The target is a CSD domain-containing protein from Micrococcales.

Target sequence: MSASDKPPAADLATITTWLPEESHGVATTDTDRHEVWIFFPMLRGGLRTDQLYVGKRVHLTYEPTPDQDGYKWIGIEVTPLPR

Starting minibinder: MNSSYEERILEKILEFFRELGAEVSEEELEIIISFLKKRGLDEEMLKEYVKILREEWNAARKSQ

Here is the predicted structure of the unmutated complex.
């Protein structure tokens, strides 16, 4: 992030890809349908890798990335939905 | 590619260890190391990052 960077984006999202053996995947955001690359060290708030599966609803913060495995967006924090 | 980018990823991983403490399994640690190996770091940088991760993992377990 440069000195003029915007705050990171936040949205609700749905896990659309999860690769348990590699512990990474993709979450697709609700508002703009961004495909956000995530992996398990971004999990916060007690969220564990064995709780992730395609279709799971999460909250995430994320930012643009020019070079993450072909994805334009990378996760910062992935948290459970508030109850 | 950019070493500052890889340093940011390492910092996020260390924050993860601080949150979970001793709950990070050795299997989870090995998955993180495997991810770093895929990043194309040079040999010396990879050795340094793996050392940092193992030290932080051991410290987290001892703080329990």
């Amino acid at each position: 992030m440069s000195a003029s960077d915007k705050p990171p984006a936040a949205d609700l999202a749905t896990i659309t890809t999860w690769l348990p053996e590699e512990s990474h995947g993709v979450a697709t955001t609700d508002t703009d349908r961004h495909e956000v690359w995530i992996f398990f060290p971004m999990l916060r708030g007690g969220l564990r890798t064995d709780q992730l599966y395609v279709g799971k609803r999460v909250h995430l913060t994320y930012e643009p990335t020019p070079d993450q495995d072909g994805y334009k967006w990378i996760g910062i924090e992935v948290t459970p939905l508030p109850r | 590619m950019n070493s500052s980018y890889e340093e940011r990823i390492l910092e996020k991983i260390l924050e993860f260890f601080r949150e979970l403490g001793a709950e990070v399994s050795e299997e989870e640690l090995e998955i993180i190391i495997s991810f770093l190996k895929k990043r194309g770091l040079d040999e010396e940088m990879l050795k340094e990052y793996v050392k940092i991760l193992r030290e932080e993992w051991n410290a987290a377990r001892k703080s329990q």

Nothing here is measured: every structure and every change in binding is a model's prediction.

The first mutant makes K12→R and F16→E in the binder's first helix and F35→W in its second, and predicted affinity stays about level. The starting design has no reliable docked position. Here R12 reaches the target's E77 and I76 backbone, and W35 lies against target W37, F39 and I74. However, R12 also sits near the like-charged target R44, which may offset those gains, and E16 finds no lasting partner. The start remains the incumbent, the best design so far.

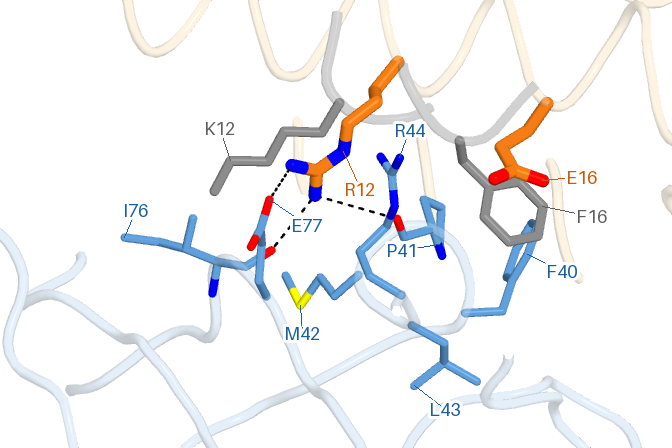
K12→R and F16→E near target R44, I76 and E77, with old side chains in gray, new ones in orange and target residues in blue. Dashes in these pictures mark polar contacts in a single prediction; the text follows the consensus of the predictions, so the two can differ.

With I32→F alone, in the second helix, predicted affinity falls. Neither version docks convincingly, so contacts cannot say why.

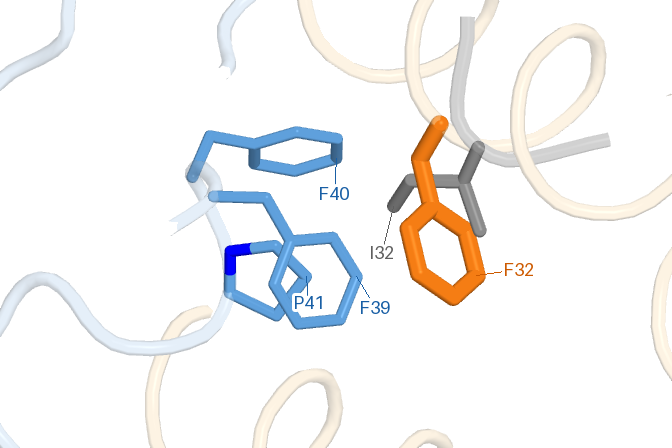
I32→F beside target F39, F40 and P41.

Combining I9→A in the first helix with I31→N and R39→L in the second decreases predicted affinity. Removing two isoleucines may cost useful nonpolar surface, but there is no dependable pose to check this against.

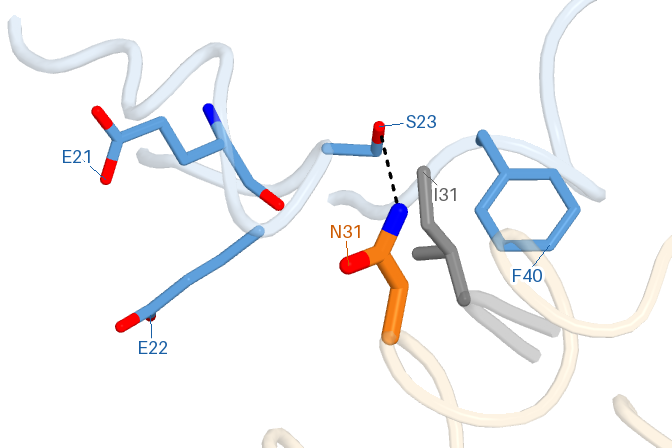
I31→N beside target E21, E22, S23 and F40.

Next comes I31→F by itself, and predicted affinity falls. The larger aromatic side chain leaves the binder unsettled, with no contacts to interpret.

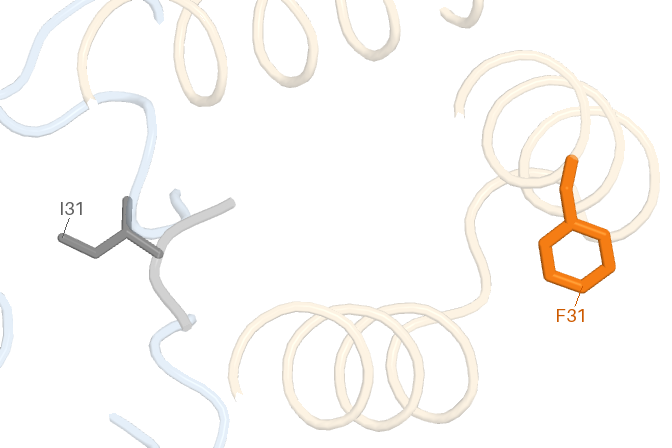
I31→F, with the old binder laid onto the new pose and no target residue near enough to draw.

K12→F, F16→Q and I32→F together increase predicted affinity sharply, and this mutant becomes the incumbent. The binder now has a defined position. F12 rests on target I74 and I76, while F32 covers target F39, F40 and P41, both burying nonpolar surface. Q16 touches target P41 and hydrogen-bonds to the backbone of I76, a job that suits a neutral amide. Since I32→F was unfavorable alone, its value presumably depends on its companions, and no single replacement can claim the gain.

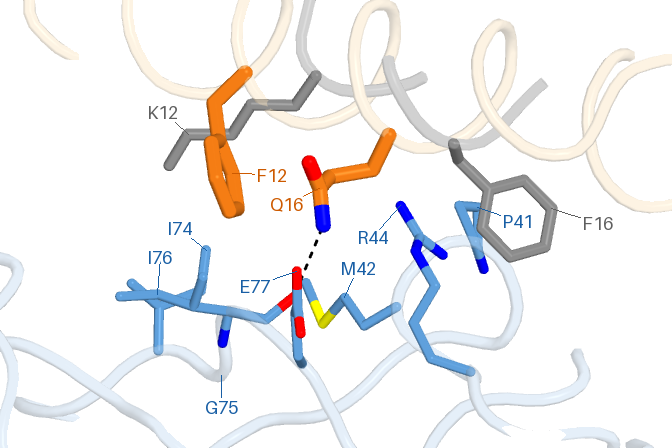
K12→F and F16→Q near target P41, R44, I74 and I76, with the old binder laid onto the new pose.

Adding I13→L, R39→Q and I52→Q, one in each helix, makes predicted affinity rise, and all three are kept. I13 touched target W37 and F39, whereas L13 touches just W37. Binder position 39 gives up a salt bridge to target D69, and position 52 makes no stable contact either way. The contacts don't explain the gain, though leucine's greater helix preference might contribute.

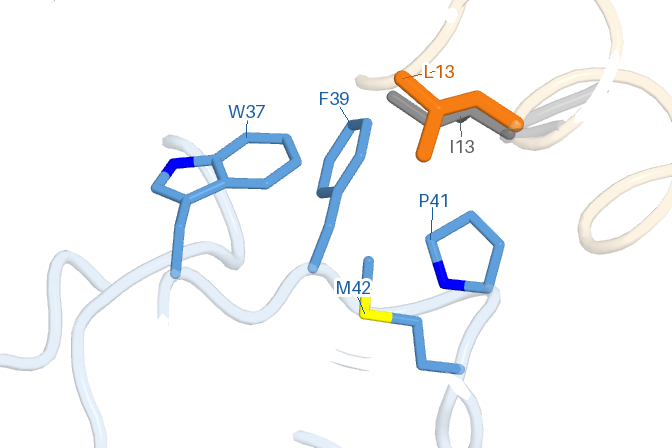
I13→L beside target W37, F39, P41 and M42.

M45→W, in the third helix, decreases predicted affinity. Neither side chain engages the target consistently, so the cost may be indirect, perhaps from a bulky ring disturbing the binder's own packing.

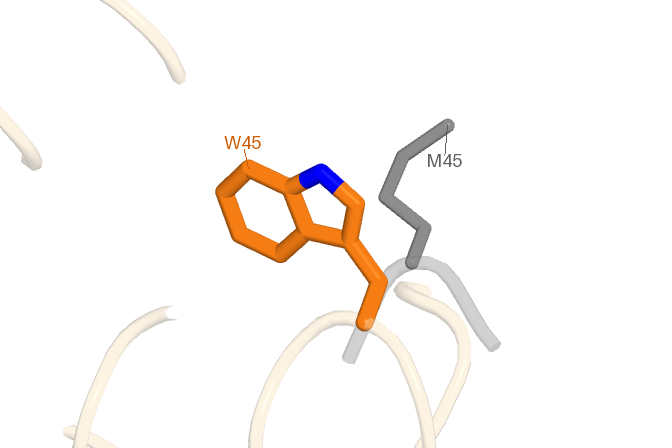
M45→W, with the old binder laid onto the new pose and no target residue within drawing range.

When Y5→W, R8→Y and Q16→I go into the first helix, predicted affinity falls steeply. The binder no longer docks reliably. Y5 had rested on target T65 and P66, and R8 only grazed the target's N-terminus. Q16 had hydrogen-bonded to target R44 and the I76 backbone, which an isoleucine side chain cannot do. That is a plausible cause, though not an isolated one.

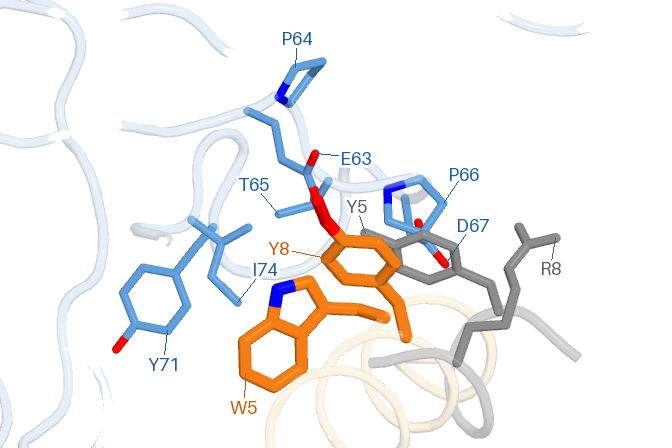
R8→Y and Y5→W near target E63, T65, P66 and I74.

For R8→K, F12→S and F17→K, also in the first helix, the result is a large decrease in predicted affinity. F12 had covered target M1 and I76, and F17 target F40 and P41. In a shifted pose, K8 pairs with target E63, S12 meets target P41 and R44, and K17 has no regular partner. Binder Y5 and I9 find new packing, but the L13 contact with target W37 and the Q16 bond to target I76 disappear. A new salt bridge seems poor compensation for two aromatic rings.

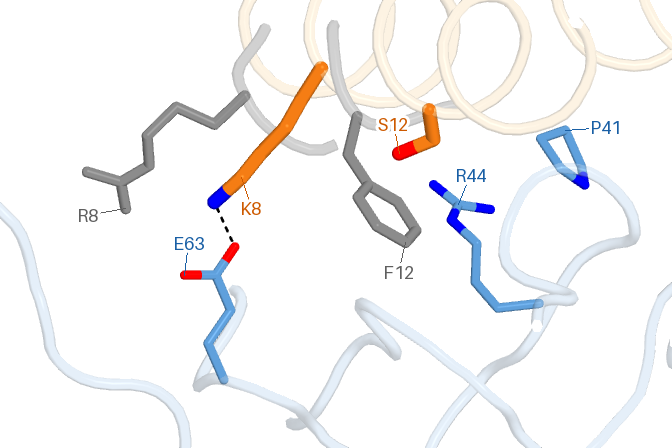
F12→S and R8→K near target P41, R44 and E63, with the old binder laid onto the new pose.

Q16→K, with V24→A in the following loop and E26→R in the second helix, makes predicted affinity fall a long way. No trustworthy pose remains. V24 and E26 had no persistent target contacts, so suspicion rests on position 16, where lysine would replace the amide's hydrogen bonds with a positive charge beside target R44.

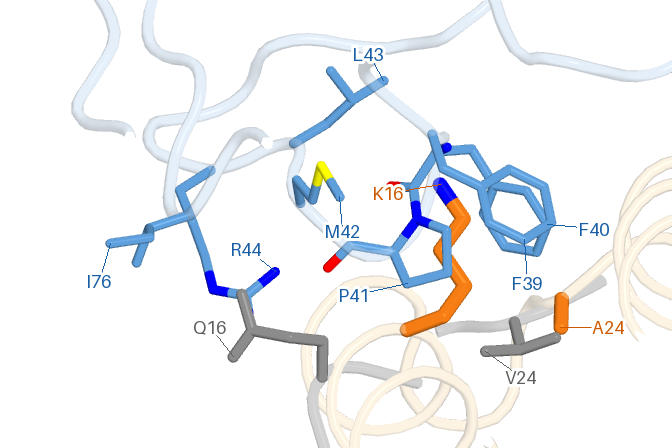
Q16→K and V24→A with target P41, R44 and I76, the mutant laid onto the earlier design's pose.

With A59→E in the third helix, predicted affinity increases, giving a new incumbent. Position 59 stays out of the interface before and after. Elsewhere, binder E28 gains a hydrogen bond to target T49, so the benefit looks indirect, and the contacts don't reveal how it is transmitted.

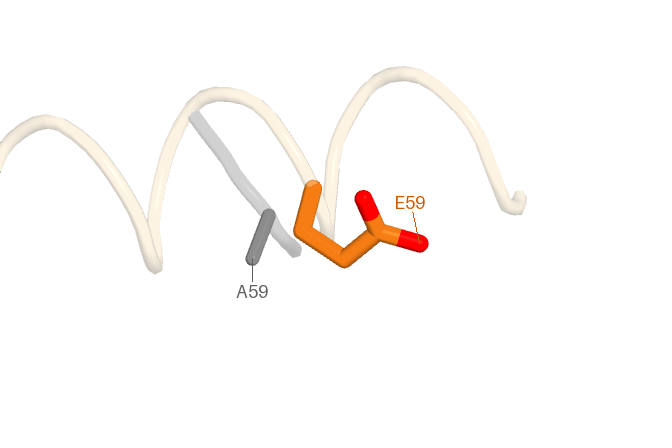
A59→E, with no target residue close enough to draw.

The next mutant carries S3→K near the N-terminus, plus E6→K and L20→I in the first helix, and predicted affinity decreases sharply. K3 stays clear of the target, K6 just brushes target Q68, and I20 touches target F40 and P41 as leucine did. Yet the binder loses the hydrogen bonds from its Q16 backbone to target R44 and from E28 to target T49. Isoleucine branches close to the backbone and may seat the helix differently.

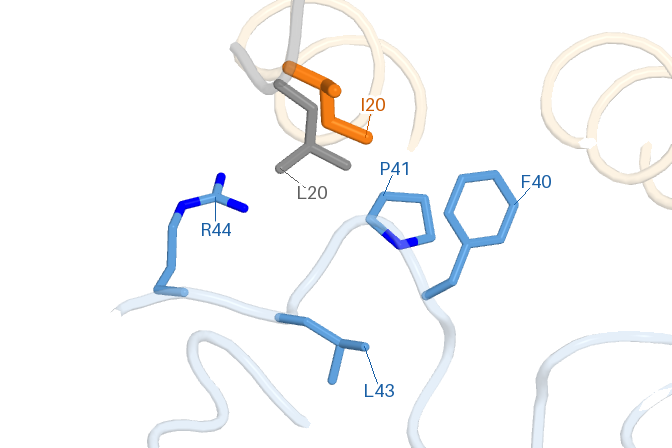
L20→I beside target F40, P41, L43 and R44.

Pairing L20→I with E27→R in the second helix and M45→W in the third brings a large fall in predicted affinity. I20 keeps the same partners, R27 gains a hydrogen bond to the target's P20 backbone, and W45 makes no lasting contact. The bond from binder E28 to target T49 again vanishes. L20→I is a shared suspect, but M45→W was already unfavorable alone.

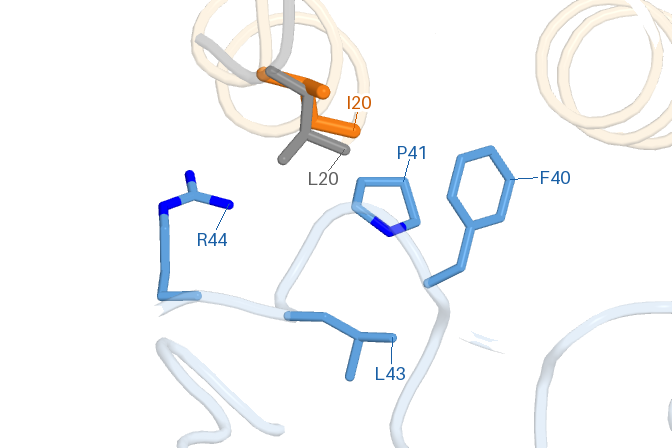
L20→I with target F40, P41, L43 and R44 around it.

After the single replacement E28→A in the second helix, predicted affinity falls heavily. The glutamate had lain against target F40 and hydrogen-bonded to T49, and with alanine the docking becomes uncertain. This position apparently needs a long side chain with a polar tip.

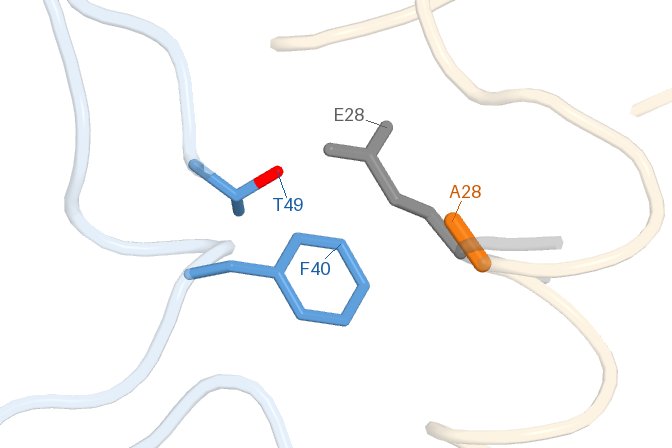
E28→A with target F40 and T49, the mutant laid onto the earlier design's pose.

Y5→P and E6→K in the first helix, with K62→A near the C-terminus, leave predicted affinity essentially unchanged, so the incumbent stays. Y5 had touched target T65 and P66 and hydrogen-bonded to T65, while P5 retains only the P66 contact. Positions 6 and 62 remain unengaged. This edge seems forgiving, and tolerance of K6 here adds to the suspicion around L20→I.

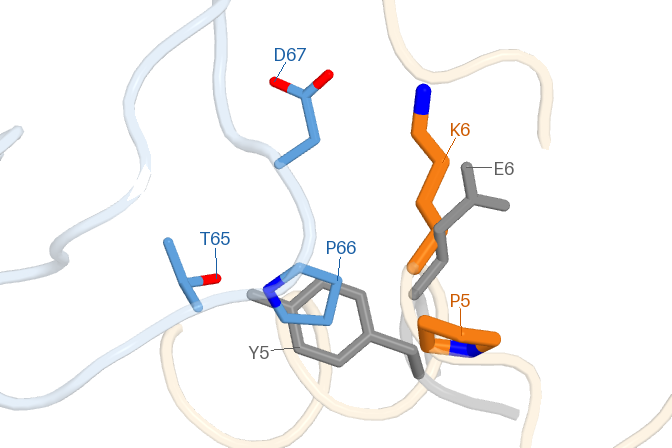
Y5→P and E6→K near target T65, P66 and D67.

E28→N, I31→F and F35→H, all in the second helix, decrease predicted affinity greatly. The binder loses its defined position. E28 had reached target F40 and T49, I31 had fitted against target E22, S23 and F40, and F35 against target W37 and F39. Asparagine may be too short, phenylalanine too bulky and histidine too polar, but their effects cannot be separated.

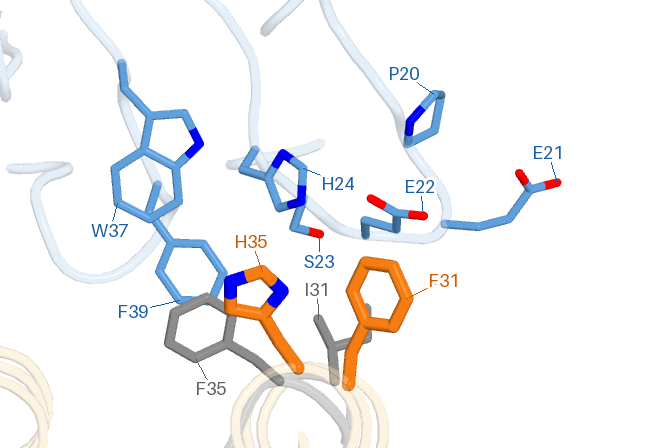
I31→F and F35→H near target E22, S23, W37 and F39, the mutant laid onto the earlier design's pose.

The best design overall carries K12→F, I13→L, F16→Q, I32→F, R39→Q, I52→Q and A59→E. It docks confidently, with predicted affinity far above the start.

Final sequence: MNSSYEERILEFLLEQFRELGAEVSEEELEIFISFLKKQGLDEEMLKEYVKQLREEWNEARKSQ

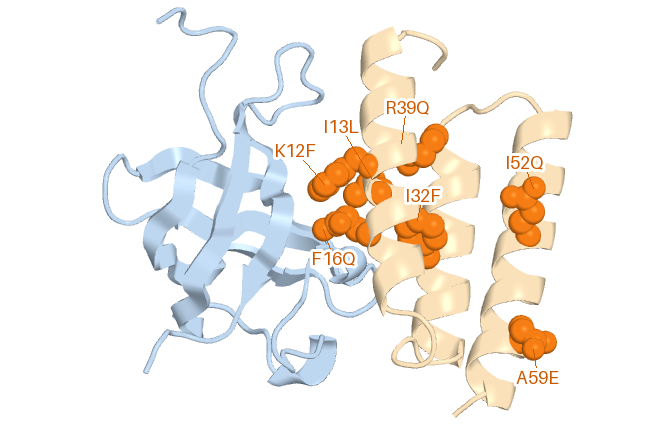
The final complex, with the target in pale blue, the binder in pale orange and side chains that differ from the start as orange spheres.

For this target, the predictions favor broad nonpolar coverage from the binder's first two helices. Binder L13, F17, L20, I31, F32 and F35 cover the target's W37, F39, F40 and P41 patch, while binder I9 and F12 cover target I74 and I76. Around these, the favored polar groups are binder Q16, bonding to target R44 and the I76 backbone, E19, pairing with target R44, and E28, reaching target F40 and T49. Position 5 appears more flexible.

The predictions argue against shortening E28 or placing tryptophan at binder position 45. Less certainly, because the evidence comes mostly from combined replacements, they disfavor polar residues in place of F12, F17 or F35, lysine or isoleucine at 16, isoleucine at 20 and phenylalanine at 31.